The binder, an antibody Fv, covers a patch of polynucleotide kinase formed by two helices, the loops that follow them and a little of one strand. Leucine and methionine side chains lie here beside a glycine-containing loop with accessible backbone, and several glutamates border the patch. All structures and outcomes described here are computational estimates, and none has been measured.

Target: MSGWIGVDLDGTLARYDRWRGPEHIGEPIKPMLERVKSWLMQGQEVRIFTARASIPEYIPHVERWLEKNGLAGLEITNVKDFRMIELWDDRCVQVMTNKGQPIRTKGLWRDNLRKLLVKL

Starting design: VH: EVQLVESGGGLVQPGGSLRLSCAASGFFSLLFPMNWVRQAPGKGLEWVGEIKSKYQGGTTHYAESVKGRFTISRDDSKNSLYLQMNSLKTEDTAVYYCARLDTRWSGNRRIPTGFDPWGQGTTVTVSS VL: DIVMTQTPLSLSVTPGQPASISCKSSQSLLYNDGHYLLNWVLQKPGQSPQRLIYEASKRASGVPDRFSGSGSGTDFTLKISRVEAEDVGVYYCMQTLSPPTFGQGTKLEIK

In silico complex, binder last:
């Protein structure tokens, strides 16, 4: 019954154009922020899945950013485990189960799917 | 700005019951252990009980002085915590605070960092 | 239950002078990550308690640097380097290693 959704930080939950040091995390991306908050209200476990978690000294900056945006207390990790049920990340390619084939939406994947998800 | 607001205090006779509420805002209370702490008139702080975070199983624990009489529950859809107090005694007279057990992450370990925030408290008076 | 014992229970201090409060626990407050789960809480007159120090020595956000905590094992100290009028209140030590318990409180007054 229990599984967690991983949400990437830079480029997915927070605006990102380039690395500006560990203290800098961009403005929240509102559609994604509201999606995470909705999941939490429904009882879904969410973890922030970020490369920043690989360096312990960076974690407090992520915690402060989460607190500022109403998400204090979420786990911050860079480790996938057997309870992860899905990952939301702007730098991933979904593959079809047991096929080794990417899900093909060429140019449409990000724009059209994003439009559909925003309207929902 | 994280905030906790208690309500439901009042005057009740010994043997009576009362239900306190605690509304959280600015954070999701299900992510934290939530606590009740009381303070009798002119006395120090006394822990009453806790409810663990949802992801720790949401289990409850109580001080021996209230075990069997008090029940802590939460309603995650309302971001709220409750204290049901039954079989009240005069020694239960106190200001009741709700408090979040704050935490930080150290790697994959969650480290308690004390109670913050505290609510403003609600007064319960048990008197004939 | 971990018993927390504070000394003194009352303190009267001239403004600008230092103050020191001791807290002893009935057993070590060392957590398995190497930190001590000892907290200091201030309750000003007519107000709710507020977090002051956590992990024995870390100041909570917004707490002036004249407040410092120290100690290890079972012996802990809160120091105020220069007491100010707004520091009046009751100071509690509190542990969160097991079910939380509080010291008796130390009332700080201005002479």
């Amino acid at each position: 019954m229990s599984g967690w959704i991983g949400v990437d930080l830079d480029g997915t939950l927070a605006r990102y154009d380039r690395w500006r040091g560990p203290e800098h995390i961009g403005e929240p991306i509102k559609p994604m922020l509201e999606r995470v908050k909705s999941w939490l209200m429904q009882g879904q476990e969410v973890r922030i899945f970020t490369a920043r978690a690989s360096i312990p000294e960076y974690i407090p900056h992520v915690e402060r950013w989460l607190e500022k945006n109403g998400l204090a207390g979420l786990e911050i990790t860079n480790v996938k485990d057997f309870r992860m049920i899905e990952l939301w990340d702007d730098r991933c390619v979904q593959v079809m189960t047991n096929k080794g084939q990417p899900i093909r939406t060429k140019g449409l994947w990000r724009d059209n799917l994003r439009k559909l998800l925003v309207k929902l | 700005e994280v905030q906790l607001v208690e309500s439901g205090g009042g005057l009740v006779q010994p043997g009576g019951s009362l239900r306190l509420s605690c509304a959280a805002s600015g954070f999701f209370s299900l992510l934290f252990p939530m606590n009740w702490v009381r303070q009798a008139p002119g006395k120090g702080l006394e822990w009453v009980g806790e409810i663990k975070s949802k992801y720790q199983g949401g289990t409850t624990h109580y001080a021996e002085s209230v075990k069997g009489r008090f029940t802590i529950s939460r309603d995650d859809s309302k971001n709220s915590l409750y204290l049901q107090m039954n079989s009240l005694k005069t020694e239960d007279t106190a200001v009741y605070y709700c408090a979040r057990l704050d935490t930080r992450w150290s790697g994959n370990r969650r480290i308690p960092t004390g109670f913050d925030p505290w609510g403003q408290g609600t007064t319960v008076t048990v008197s004939s | 239950d971990i018993v927390m014992t504070q000394t003194p229970l009352s303190l009267s201090v001239t403004p600008g002078q230092p103050a020191s409060i001791s807290c002893k626990s009935s057993q070590s407050l060392l957590y398995n990550d190497g930190h001590y789960l000892l907290n200091w809480v201030l309750q000003k007159p007519g107000q709710s308690p507020q977090r002051l120090i956590y992990e024995a020595s870390k100041r909570a956000s917004g707490v002036p640097d004249r407040f410092s905590g120290s100690g290890s094992g079972t012996d802990f100290t809160l120091k105020i380097s220069r007491v100010e009028a707004e520091d009046v209140g009751v100071y509690y030590c509190m542990q969160t290693l097991s079910p939380p318990t509080f010291g008796q409180g130390t009332k700080l007054e201005i002479k």

Numbering is sequential along each chain. Binder residues are marked VH or VL, and unmarked residues belong to the target. At the start, CDR-H1 sets VH Phe28 against Lys37, Leu40 and Met41, VH Leu31 against Leu40 and Leu74, and VH Phe32 against Ala72 and Gly73. In CDR-H2, VH Lys54 rests on Gly43, while VH Tyr55 lies against Glu45 and hydrogen-bonds to the Gln44 backbone. In CDR-H3, VH Trp105 contacts Glu75 and hydrogen-bonds to the Leu74 backbone and, through its own backbone, to Glu63. Each mutant is compared with the parent, meaning the best design so far.

The first mutant, VH Leu30→Phe, replaces a CDR-H1 side chain that only grazes Leu40. It ranks better and becomes the parent. The ring packs against Leu40, probably because it fills more of the space beside this hydrophobic helix face than leucine does. Elsewhere, the framework residue VH Val2 gains contact with Glu67, while VH Lys54 loses its packing on Gly43 and VH Tyr55 its hydrogen bond to Gln44.

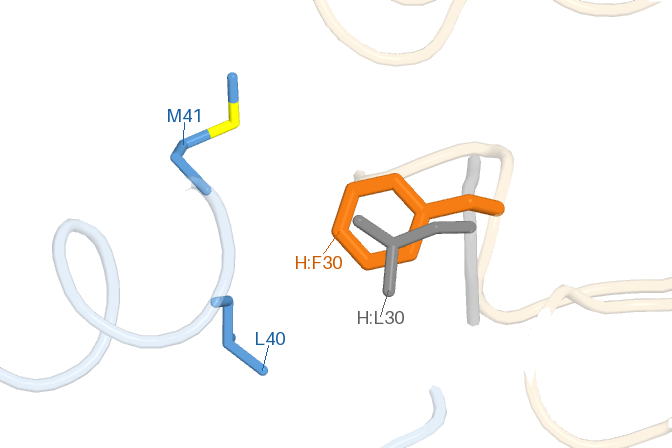
VH Leu30→Phe is shown beside Leu40 and Met41, with the old side chain in gray, the new one in orange and target residues in blue. Throughout, dashed lines are the polar contacts of just the one model drawn; a bond that most other predictions lack is treated as absent in the text.

VL Gly34→Thr alters a CDR-L1 position that has no consistent contact with the target. The mutant ranks worse and is set aside. Threonine makes no lasting contact either, so the interface does not explain the result.

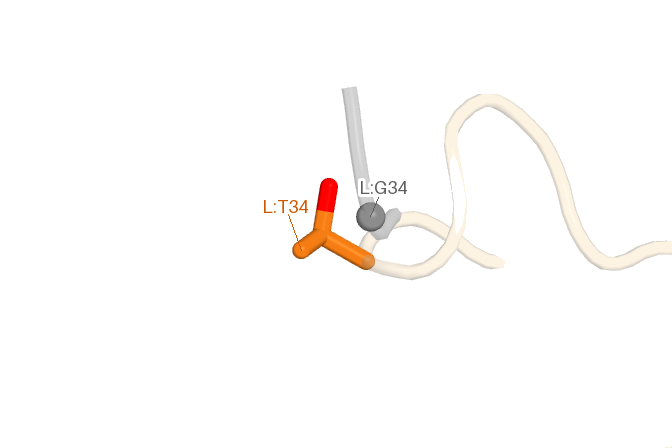
VL Gly34→Thr is shown with no target residue near enough to draw.

In CDR-H3, VH Thr103→Phe replaces a residue that brushes Glu63. The swap is predicted to be helpful and is carried forward. The new ring lies on Gly73. Glycine leaves the backbone open to a flat partner, and a ring of this size appears to fit there well.

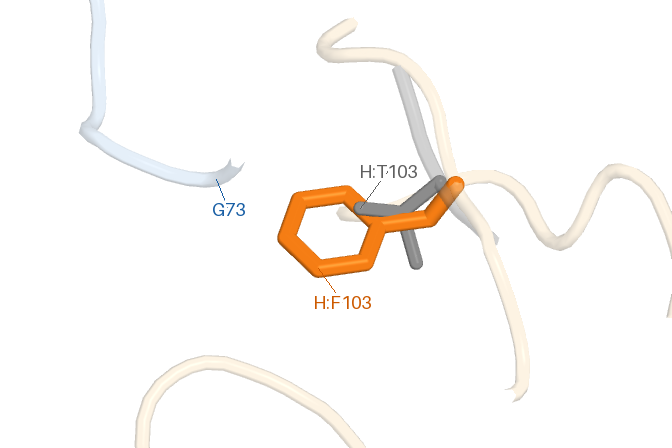
VH Thr103→Phe is shown next to Gly73.

The next mutant is VH Gly26→Asn + VH Phe27→Ser + VH Phe32→Tyr + VH Phe103→Leu. In the parent, the first two residues skim Gly70, VH Phe32 covers Ala72 and Gly73, and VH Phe103 also rests on Gly73. The combination ranks far worse, and its position on the target cannot be modelled reliably. Every swap faces the same target loop, so a disturbed fit there is plausible, but no single one can be blamed.

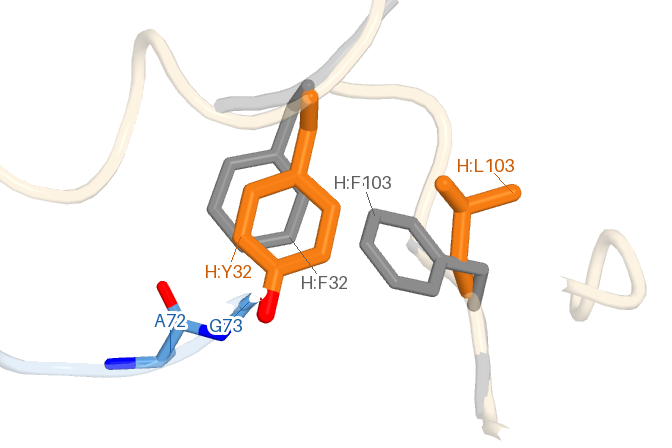
VH Phe32→Tyr and VH Phe103→Leu are overlaid on the parent's pose near Ala72 and Gly73.

VH Gly107→Pro changes a CDR-H3 residue with no stable target partner. It is predicted to be very harmful. Proline makes only marginal contact with Pro56, and VH Trp105 loses a hydrogen bond to the Gly73 backbone. Proline restricts backbone angles that glycine leaves free, so it may distort the loop that presents the tryptophan.

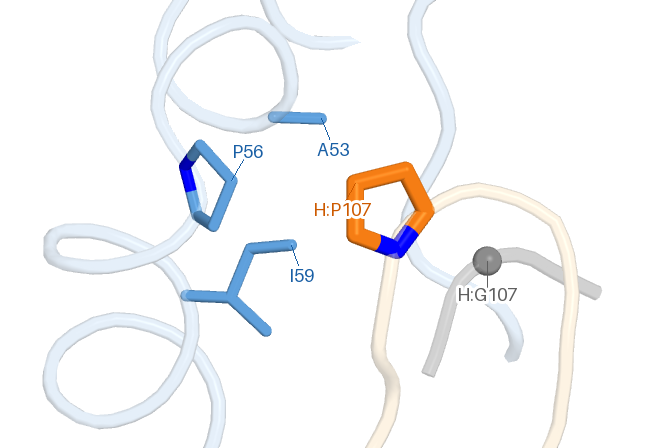
VH Gly107→Pro is shown with Ala53, Pro56 and Ile59.

VH Gly26→Met + VH Phe28→Ile + VH Leu31→Thr + VH Phe32→Trp is confined to CDR-H1. The glycine just reaches Gly70, VH Phe28 lies across Lys37, Leu40 and Met41, VH Leu31 meets Leu74, and VH Phe32 covers Ala72 and Gly73. This mutant ranks far worse, with no dependable binding geometry. Reshaping so much hydrophobic surface probably spoils the fit, although the individual effects are unresolved.

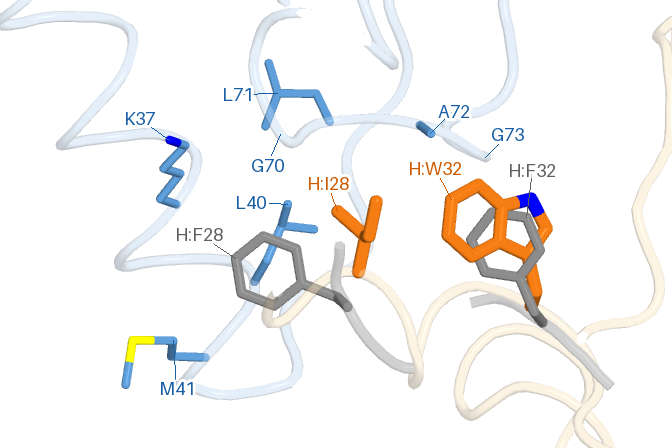
VH Phe28→Ile and VH Phe32→Trp are shown with Lys37, Leu40, Met41 and the loop from Gly70 to Gly73.

VH Gly26→Asp is a single swap at the residue that lightly touches Gly70. The prediction is that it is very harmful, and the complex can no longer be placed with confidence. Asparagine and methionine here also occur in mutants that rank far worse, albeit with other swaps. The position may therefore need glycine's small size or backbone freedom, whatever the added charge contributes.

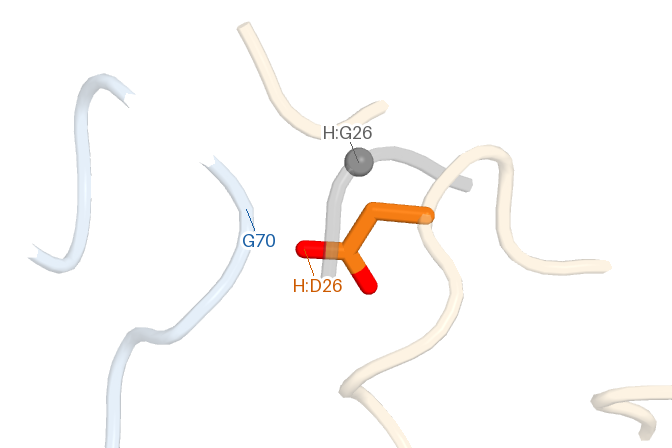
VH Gly26→Asp is overlaid on the parent's pose beside Gly70.

Both chains change in VH Lys54→Arg + VH Tyr55→Lys + VL Gly34→Thr + VL Tyr36→Asn. In the parent, VH Lys54 grazes Gly43 and VH Tyr55 lies against Glu45, while neither CDR-L1 residue engages the target steadily. The mutant ranks better, and all four swaps pass into the new parent.

VH Arg54 hydrogen-bonds to the Leu40 backbone, and VH Lys55 forms salt bridges with Glu45 and Glu75. These contacts plausibly outweigh the lysine's closeness to the like-charged Arg47 and the loss of VH Leu31 packing on Leu74. The VL residues still lack steady contacts, and VL Gly34→Thr alone ranks worse in an earlier parent. The CDR-H2 pair is thus the likelier source of the gain, but no mutant isolates it.

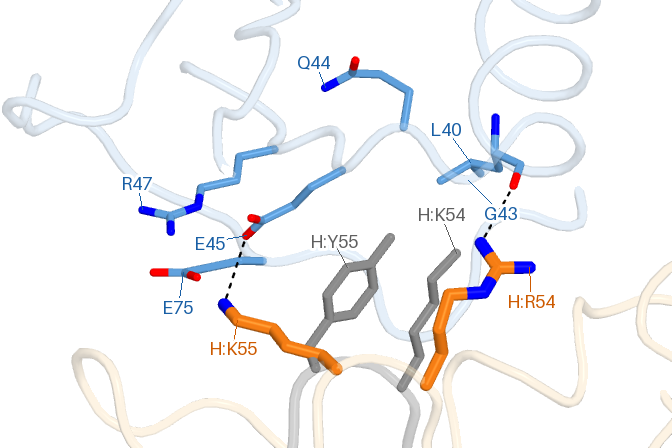
VH Lys54→Arg and VH Tyr55→Lys are shown with Leu40, Gly43, Gln44, Glu45, Arg47 and Glu75.

VH Pro33→Ser + VH Arg54→Phe + VH Phe103→Thr + VH Asn108→Glu spans all three VH CDRs. The proline has no regular contact, the arginine bonds to the Leu40 backbone, the phenylalanine rests on Gly73, and the asparagine brushes Glu75. Together the swaps rank far worse. None of the new residues holds a contact, and VH Trp105 loses its hydrogen bond and packing with Leu74 while gaining contact with Ile59. VH Arg110 picks up a salt bridge to Glu63 and a hydrogen bond to the Leu74 backbone, which suggests a rearranged CDR-H3 that fails to compensate.

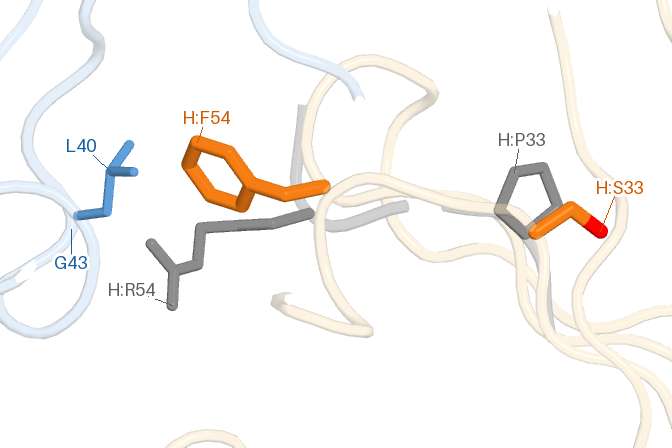
VH Arg54→Phe and VH Pro33→Ser are shown with Leu40 and Gly43.

In VH Phe103→Ile + VH Asn108→Glu + VH Pro112→Leu + VL Ser98→Gly, the residues replaced are the ring on Gly73, the asparagine near Glu75, and CDR-H3 and CDR-L3 positions without steady contacts. The set is predicted to be harmful. Isoleucine does not keep the Gly73 contact, VH Glu108 sits near the similarly charged Asp81, and VH Trp105 loses its hydrogen bond to Leu74. Any of these might offset a new salt bridge between VH Arg104 and Glu63.

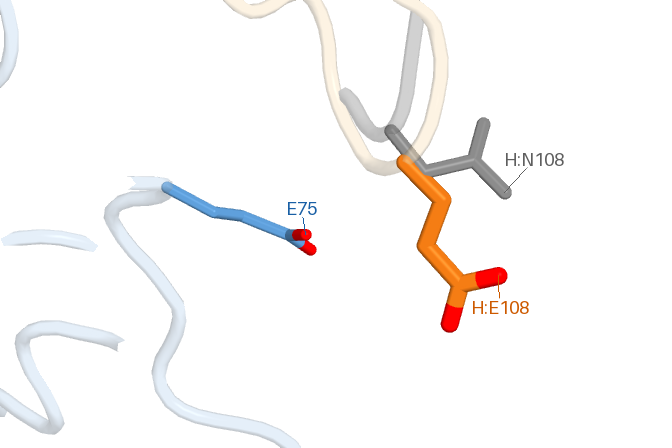
VH Asn108→Glu is shown near Glu75.

VH Phe28→Trp + VH Phe30→Gln + VH Arg100→His + VH Trp105→Phe involves both target helices. The phenylalanines share Leu40, with VH Phe28 also on Lys37 and Met41. VH Arg100 forms a salt bridge with Glu67, and VH Trp105 engages Glu63, Leu74 and Glu75. The mutant ranks far worse and yields no trustworthy pose. Glutamine is polar, histidine is mostly neutral and phenylalanine lacks tryptophan's hydrogen-bond donor, so several interactions may weaken at once.

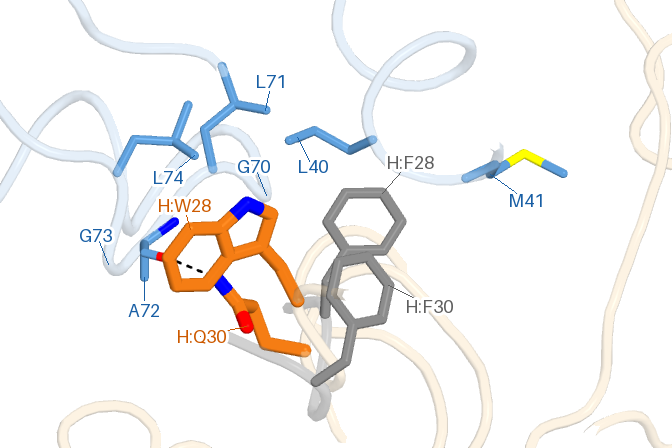
VH Phe28→Trp and VH Phe30→Gln are shown with Leu40, Met41 and the loop from Gly70 to Leu74.

VH Phe103→Trp enlarges the ring that lies on Gly73. It ranks worse than the parent. Tryptophan still packs against Gly73, so the contacts leave the difference unexplained. The larger ring may simply fit this spot less well.

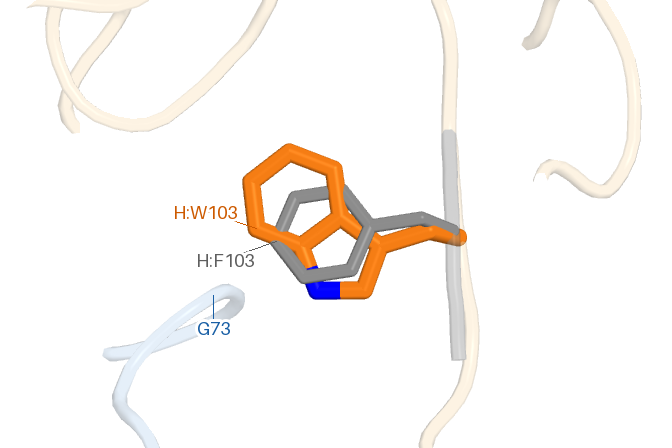
VH Phe103→Trp is shown next to Gly73.

VH Phe32→Leu + VH Phe103→Asn + VH Pro112→Leu + VL Ala60→Ser exchanges both rings over the Ala72–Gly73 segment, along with CDR-H3 and CDR-L2 residues that have no persistent contact. This combination is predicted to be harmful. VH Leu32 keeps Gly73 but not Ala72, and VH Asn103 only skims Glu63 and Gly73. Thinner coverage of the loop is a possible cause, even though VH Leu31 gains packing on Leu40 and Leu74, and VH Arg54 on Gly43.

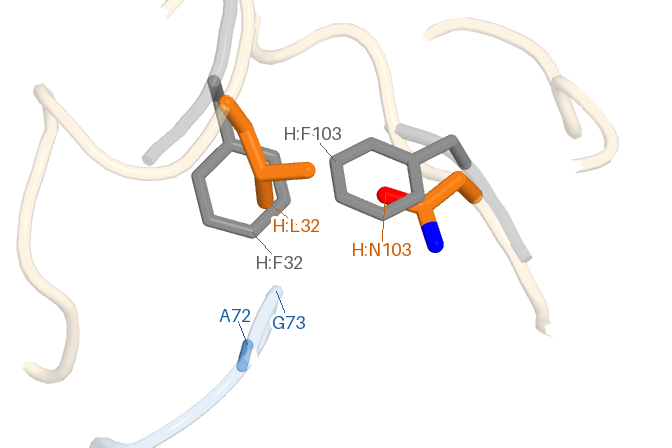
VH Phe32→Leu and VH Phe103→Asn are shown with Ala72 and Gly73.

Another mutant carries VH Phe30→Asp + VH Phe103→Arg + VH Arg104→Asn + VH Asn108→Tyr. The parent's rings rest on Leu40 and Gly73, respectively, while the arginine lightly touches Glu63 and the asparagine Glu75. The mutant ranks far worse, and no reliable arrangement of the complex emerges. Placing charges where aromatic rings pack is probably costly, although the swaps are not tested separately.

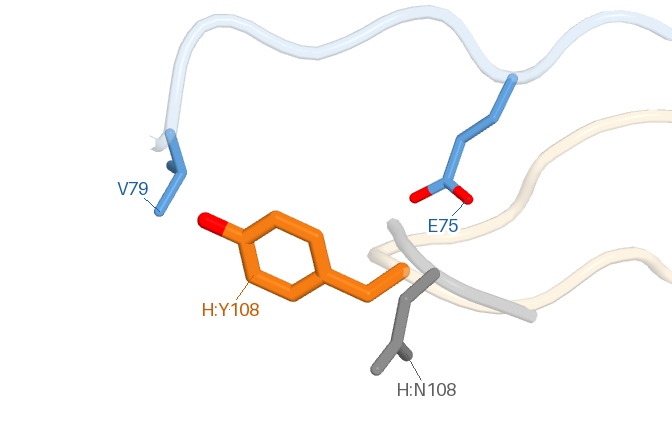
VH Asn108→Tyr is overlaid on the parent's pose near Glu75 and Val79.

At the base of CDR-H3, VH Arg100→Tyr replaces the salt-bridge partner of Glu67. The swap is predicted to be very harmful and leaves the binding mode uncertain. Tyrosine carries no positive charge, so loss of the salt bridge is a likely cause. The arginine may also balance VH Asp116, which lies close to Glu67.

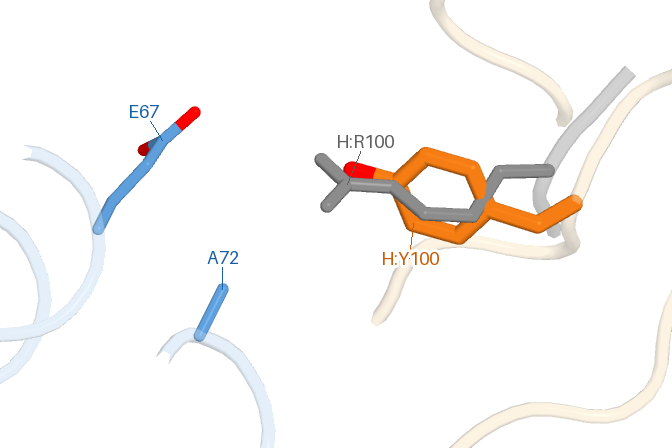
VH Arg100→Tyr is shown with Glu67 and Ala72.

VH Phe32→Leu, now on its own, changes the residue covering Ala72 and Gly73. It ranks worse. Leucine reaches both residues, and VH Leu31 again gains Leu40 and Leu74 while VH Arg54 gains Gly43. However, VH Val2 no longer packs on Glu67, nor VH Phe103 on Gly73, and VH Trp105 loses its hydrogen bond to Leu74. The ring may help seat the surrounding interface in a way that leucine cannot.

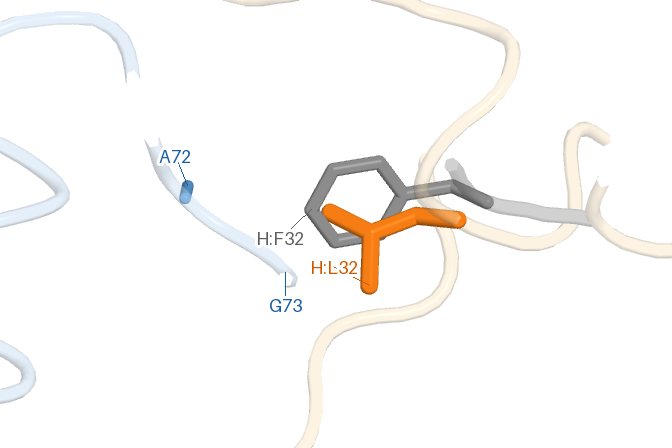
VH Phe32→Leu is shown beside Ala72 and Gly73.

The best design overall carries VH Leu30→Phe + VH Lys54→Arg + VH Tyr55→Lys + VH Thr103→Phe + VL Gly34→Thr + VL Tyr36→Asn. It ranks far better than the starting design, and its interface is predicted with confidence.

Final design: VH: EVQLVESGGGLVQPGGSLRLSCAASGFFSFLFPMNWVRQAPGKGLEWVGEIKSRKQGGTTHYAESVKGRFTISRDDSKNSLYLQMNSLKTEDTAVYYCARLDFRWSGNRRIPTGFDPWGQGTTVTVSS VL: DIVMTQTPLSLSVTPGQPASISCKSSQSLLYNDTHNLLNWVLQKPGQSPQRLIYEASKRASGVPDRFSGSGSGTDFTLKISRVEAEDVGVYYCMQTLSPPTFGQGTKLEIK

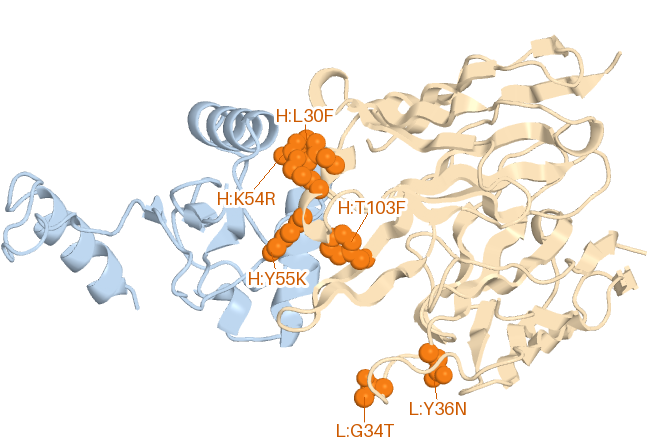
The whole final complex is shown with the target in pale blue, the binder in pale orange and the side chains that differ from the start as orange spheres.

For this target, the predictions favor an aromatic center bordered by positive charge, all supplied by VH. Phenylalanines at VH 28 and VH 30 cover the helix around Leu40, and those at VH 32 and VH 103 cover the loop around Gly73. Shape seems to matter as well as hydrophobicity, since leucine at VH 32 and tryptophan at VH 103 keep their local contacts yet rank worse. VH Trp105 adds packing and hydrogen bonds, and its bond to the Leu74 backbone is lost in several lower-ranked mutants. Around this center, the favored design pairs VH Arg100 with Glu67, VH Lys55 with Glu45 and Glu75, and VH Arg54 with the Leu40 backbone, although the last two residues are introduced only as part of a larger set of swaps.

The predictions argue for keeping glycine at VH 26 and VH 107 and arginine at VH 100, where single swaps rank far worse. Less directly, the combined mutants argue against polar or charged replacements for the packing phenylalanines, and against an acidic residue at VH 108, near Glu75 and Asp81.